Scientist: The target is Centromere protein X from Ursus: MEETGGGFRKDLVSKLLQLHFTDGKTKVSGDALWLMAELLTIFVVETAVRSIRQAQAEDLALVDVDQLEKVLPQLLLDF

The starting antibody Fv is: VH: QVQLVQSGPEVKKPGTSMKISCKASGFNIALLQIQWVRQARGQRLEWIGWIKVLLNETNYAQKFQERVTITRDMSTSTAYMELSSLRSEDTAVYYCAARLAFTISDQYWGQGTLVTVSS VL: DIQMTQSPSSLSASVGDRVTITCRASQSVGTNLNWYQQKPGRAPKLLIYAATRLQSGVPSRFSGSGSGTDFTLTISSLQPEDFATYYCQQTYSVPYTFGQGTKLEIK

All structures and binding outcomes here are computed predictions, with no measured affinities behind them.

Numbering each chain sequentially, the first candidate has heavy-chain L to I at position 54, L to Y at 55 and F to Y at 102, plus light-chain R to Y at 53. What happens?

Colleague: Predicted binding is far weaker. In the starting template, heavy-chain L54 and L55 rest against target F79, heavy-chain F102 nestles among target L39, I42, F43, E46, L75 and F79, and light-chain R53 meets target R53. The candidate has no reliable pose, so no single mutation can be blamed.

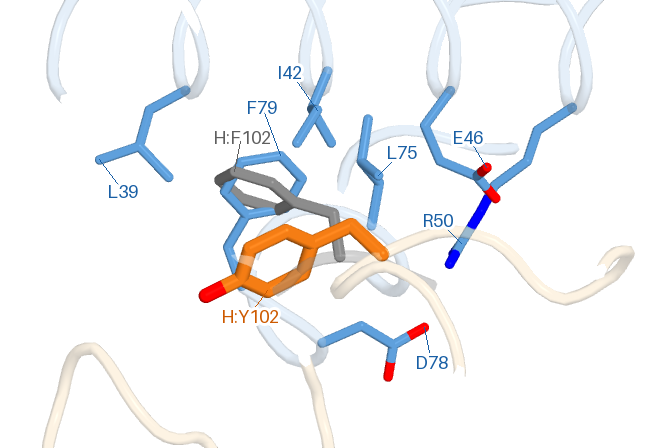
Heavy-chain F to Y at position 102 near target I42, L75 and F79, with the old side chain gray, the new orange and the target blue. Here and below, any dashes link polar atoms that lie close in one sampled model; the text counts only contacts that most of the models share.

Scientist: What about heavy-chain Q to M at position 33, A to V at 101 and F to Y at 102, with light-chain R to D at 53?

Colleague: It is a much poorer predicted binder. Heavy-chain Q33 originally grazes target F79 and heavy-chain A101 leans on it, but the new contacts are uncertain. Both candidates put tyrosine at heavy-chain 102, and its hydroxyl may suit those largely nonpolar surroundings badly.

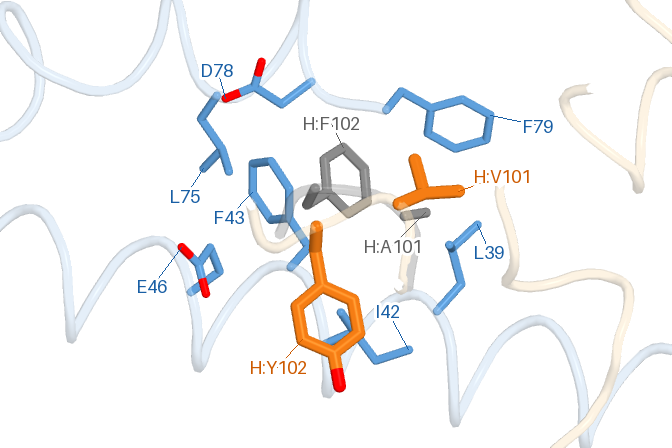
Heavy-chain F to Y at position 102 and A to V at 101, overlaid on the template's pose near target I42 and F79.

Scientist: And heavy-chain F to H at position 102 alone?

Colleague: That is predicted to impair binding severely, leaving no dependable pose. Histidine keeps a ring but is smaller and more polar, which suggests that target I42, F43, L75 and F79 need a hydrophobic partner.

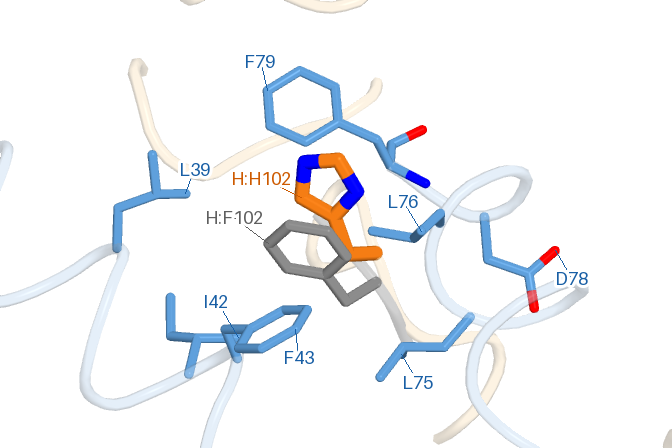
Heavy-chain F to H at position 102, overlaid on the template's pose among target I42, F43 and L75.

Scientist: How about heavy-chain F to V at position 102 and I to R at 104?

Colleague: Predicted binding is again far weaker, and the candidate cannot be placed reliably. Valine may be too short to fill the phenylalanine's space. Heavy-chain I104 only brushes target R50 and D78, so arginine there could meet either charge, and its effect cannot be separated.

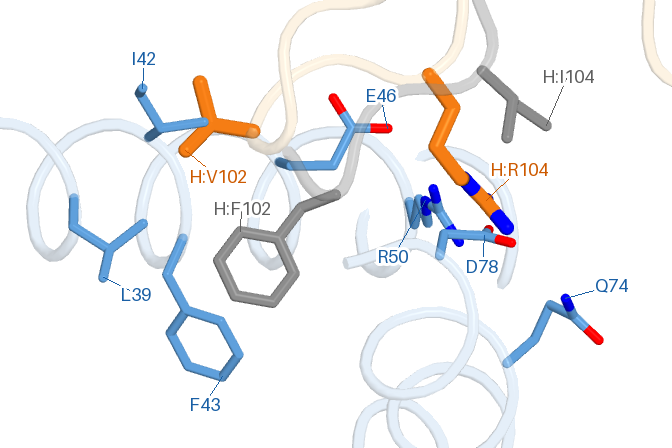
Heavy-chain F to V at position 102 and I to R at 104, overlaid on the template's pose near target I42, R50 and D78.

Scientist: Suppose heavy-chain L to V at position 54 accompanies F to H at 102?

Colleague: This is a far poorer predicted binder, with no trustworthy pose. Shortening heavy-chain L54 could cost its contact with target F79, but the histidine already causes a large loss alone. The starting design remains the template.

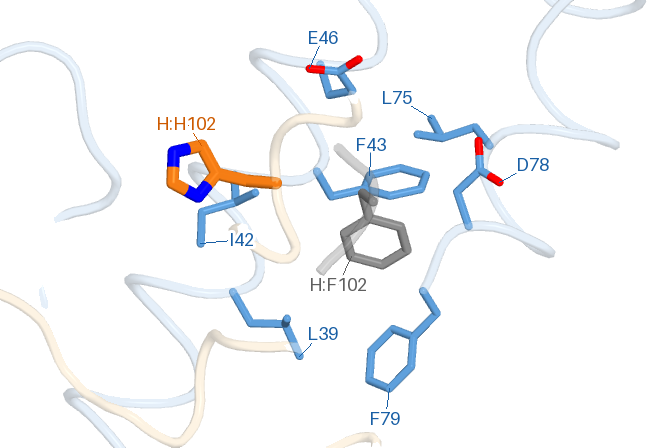
Heavy-chain F to H at position 102, overlaid on the template's pose beside target L39, F43 and F79.

Scientist: What do heavy-chain A to V at position 101 and T to V at 103 do?

Colleague: They are predicted to improve binding, and both enter the template. Heavy-chain V101 keeps alanine's contact with target F79. Heavy-chain V103 skims target I42 and E46, whereas threonine also brushes R50 and D78. Meanwhile, heavy-chain L54 loses its packing against target F79, as does heavy-chain F102 against target L39 and E46. Extra nonpolar bulk flanking that phenylalanine may help, but the contacts don't clearly explain the gain.

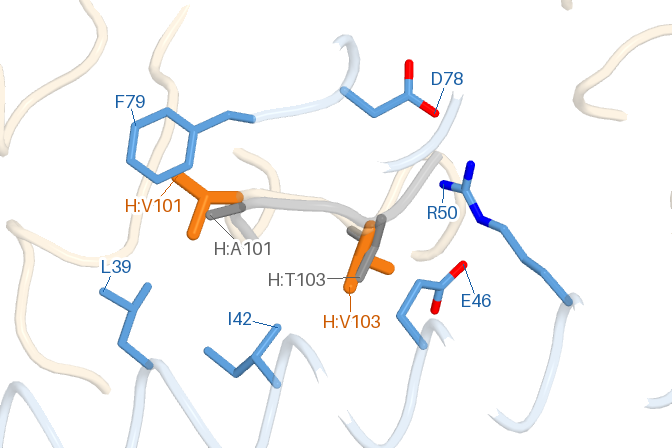
Heavy-chain A to V at position 101 and T to V at 103, near target I42, E46 and F79.

Scientist: What about heavy-chain L to Y at position 31, R to H at 99, L to Y at 100 and F to Y at 102?

Colleague: Predicted binding becomes much weaker, and no credible pose emerges. In the template, heavy-chain L31 lies against target L35, E38, L39 and I42, heavy-chain L100 also meets I42, and heavy-chain R99 hydrogen-bonds to the backbone of target D78 and F79. With heavy-chain F102 replaced too, several anchors are probably disturbed together.

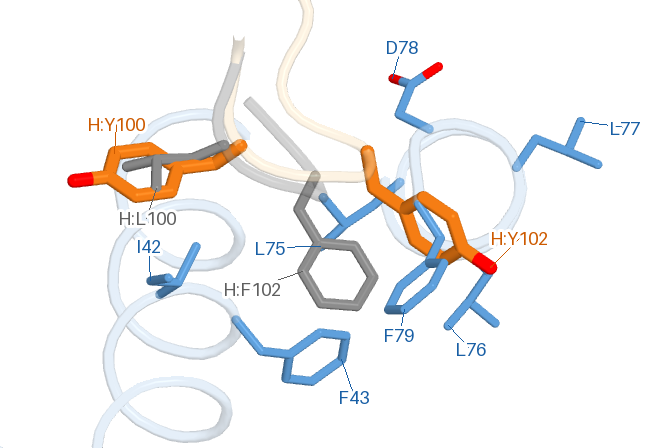
Heavy-chain F to Y at position 102 and L to Y at 100, overlaid on the template's pose near target I42, L75 and F79.

Scientist: And heavy-chain N to Y at position 28 with L to F at 31?

Colleague: The pair is predicted to impair binding greatly. Heavy-chain N28 rests on target W34 in the template, while heavy-chain L31 fits along the target helix from L35 to I42. Two bulky rings may crowd that surface, though the new geometry is too uncertain to tell.

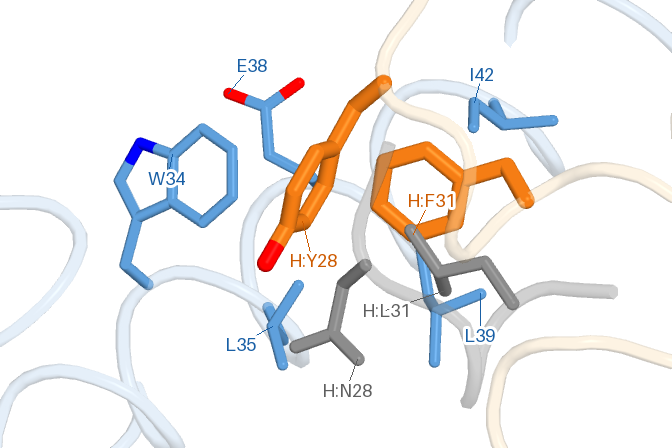
Heavy-chain L to F at position 31 and N to Y at 28, beside target W34, L35 and E38.

Scientist: What does light-chain R to L at position 53 do alone?

Colleague: It gives a better predicted binder, which becomes the template. The arginine sits against target R53, bringing two positive charges together. Leucine keeps the packing and presumably relieves the repulsion, although light-chain Y49 loses a hydrogen bond to that target residue. Tyrosine and aspartate also remove the positive charge, but the accompanying heavy-chain mutations may mask any benefit in those earlier candidates.

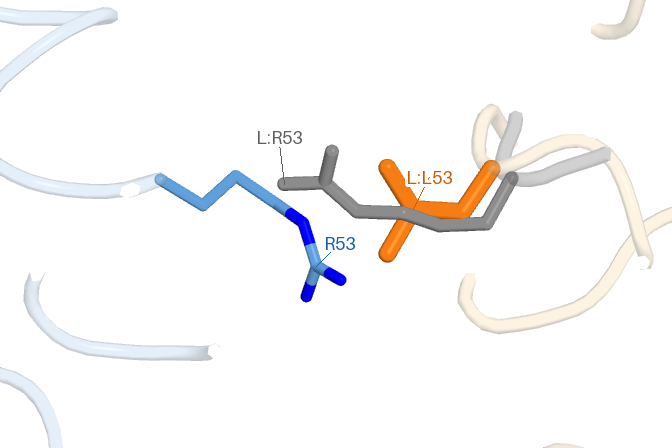
Light-chain R to L at position 53, beside target R53.

Scientist: How about heavy-chain N to H at position 28 with light-chain Y to F at 49?

Colleague: Predicted binding is about the same, so the template stays. Heavy-chain N28 now only grazes target L35, whereas histidine settles against target W34, as does heavy-chain L31. Light-chain F49 meets target R53 more fully than tyrosine does. These added contacts bring no evident benefit.

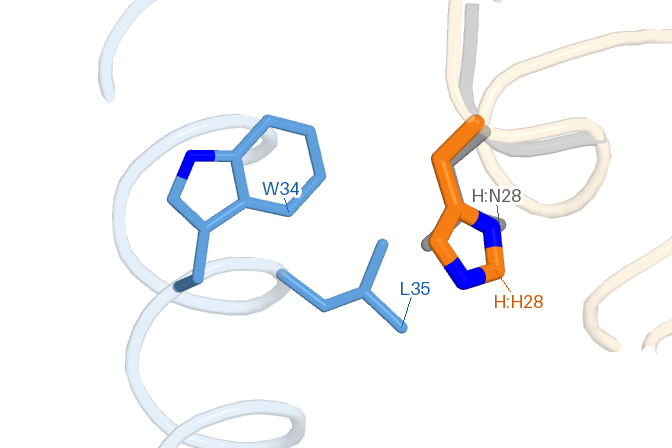
Heavy-chain N to H at position 28, near target W34 and L35.

Scientist: And heavy-chain N to H at position 28 with R to H at 99?

Colleague: That is a poorer predicted binder. Heavy-chain H28 again reaches target W34, but heavy-chain H99 merely brushes target D78, losing arginine's hydrogen bonds to the D78 and F79 backbone. That loss is the likelier cause, since histidine lacks arginine's reach and is usually uncharged.

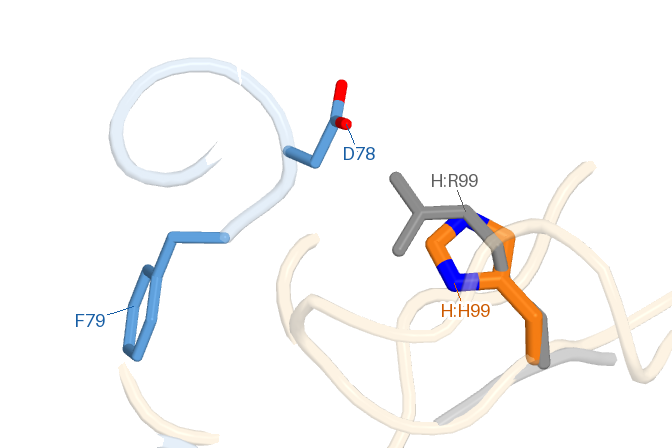
Heavy-chain R to H at position 99, near target D78 and F79.

Scientist: What follows from heavy-chain Q to V at position 33 and D to K at 106, plus light-chain Y to F at 49 and Y to N at 92?

Colleague: Predicted binding is stronger, and all four join the template. Like their predecessors, heavy-chain V33 only skims target F79 and light-chain F49 only skims target R53. Heavy-chain 106 and light-chain 92 make no lasting target contact before or after. However, heavy-chain K52 gains a hydrogen bond to the backbone of target F79. The effect may be indirect, and no individual mutation can take the credit.

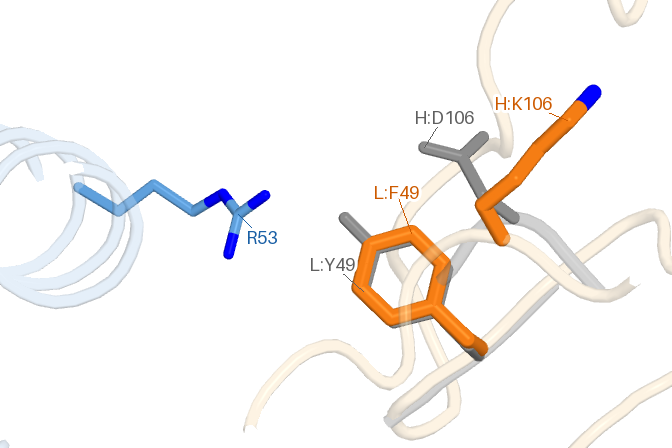
Light-chain Y to F at position 49 and heavy-chain D to K at 106, with target R53.

Scientist: What about heavy-chain N to H at position 28 with L to I at 55?

Colleague: Predicted binding is essentially unchanged, and neither is kept. Heavy-chain H28 trades a glancing touch on target L35 for packing against W34, and heavy-chain L54 picks up target L39. Heavy-chain I55 preserves leucine's contact with target F79, as is plausible for a similarly sized hydrophobic residue.

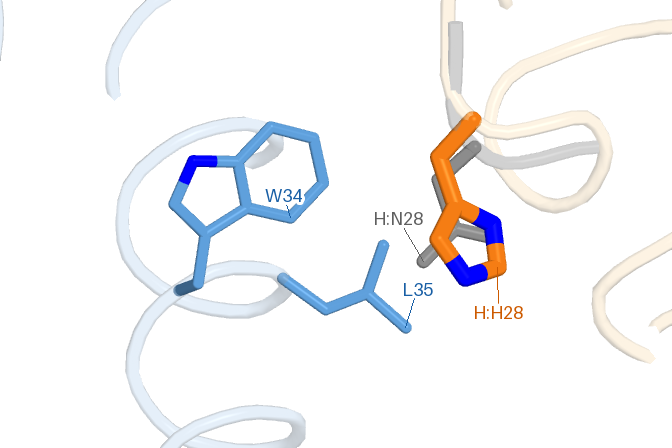
Heavy-chain N to H at position 28, beside target W34 and L35.

Scientist: And heavy-chain E to L at position 57?

Colleague: It is a comparable predicted binder, so the template stands. Neither side chain touches the target consistently, which probably explains why removing the charge matters little.

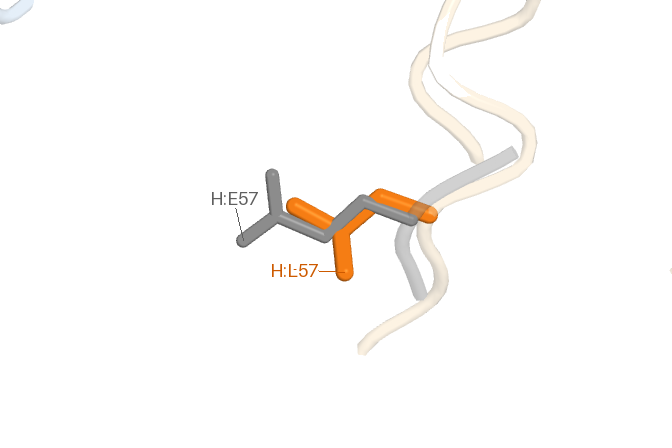
Heavy-chain E to L at position 57, with no target residue close enough to draw.

Scientist: How does heavy-chain F to L at position 102 fare with light-chain N to F at 32?

Colleague: The combination is predicted to impair binding. Heavy-chain L102 retains the packing against target I42, F43, L75 and F79, and its backbone still hydrogen-bonds to target R50 and D78. Light-chain F32 leans on target Q74, which asparagine hardly reaches. The contacts don't explain the decline. Leucine may fill the space less completely, but neither mutation is isolated.

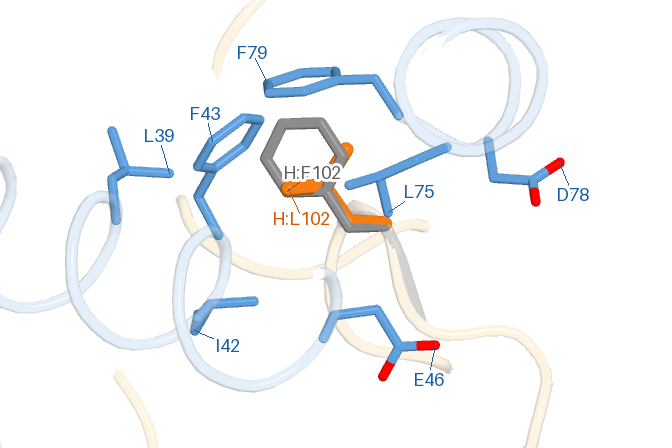
Heavy-chain F to L at position 102, among target I42, F43, L75 and F79.

Scientist: Which design is best overall?

Colleague: The current template is a far better predicted binder than the start, with a moderately confident interface. It carries heavy-chain Q to V at position 33, A to V at 101, T to V at 103 and D to K at 106, plus light-chain Y to F at 49, R to L at 53 and Y to N at 92.

Its sequence is: VH: QVQLVQSGPEVKKPGTSMKISCKASGFNIALLVIQWVRQARGQRLEWIGWIKVLLNETNYAQKFQERVTITRDMSTSTAYMELSSLRSEDTAVYYCAARLVFVISKQYWGQGTLVTVSS VL: DIQMTQSPSSLSASVGDRVTITCRASQSVGTNLNWYQQKPGRAPKLLIFAATLLQSGVPSRFSGSGSGTDFTLTISSLQPEDFATYYCQQTNSVPYTFGQGTKLEIK

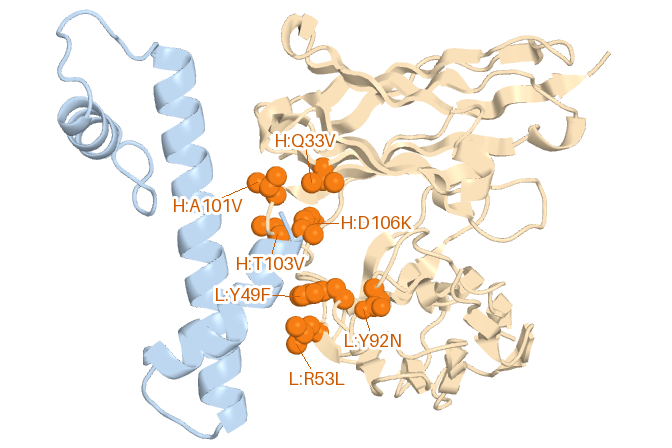
The whole final complex, with the target pale blue, the binder pale orange and side chains differing from the start as orange spheres.

Scientist: What does this target want from a binder?

Colleague: The predictions favor phenylalanine at heavy-chain 102, against target I42, F43, L75 and F79, with valines on either side as a pair. They favor keeping heavy-chain A30, L31 and L100 as nonpolar partners for the target helix spanning L35 to I42. At the target's end, D78 and F79 accept backbone hydrogen bonds from long, positive side chains, heavy-chain R99 reaching both and K52 reaching F79, while heavy-chain L55, V101 and I104 supply packing. Opposite target R53, light-chain 53 does better as neutral leucine than as arginine.

The predictions argue against histidine at heavy-chain 102 and, from combined mutations only, against tyrosine or smaller aliphatic residues there, aromatic rings at heavy-chain 31 and histidine at heavy-chain 99. Extra contact with target W34 brings no clear predicted gain.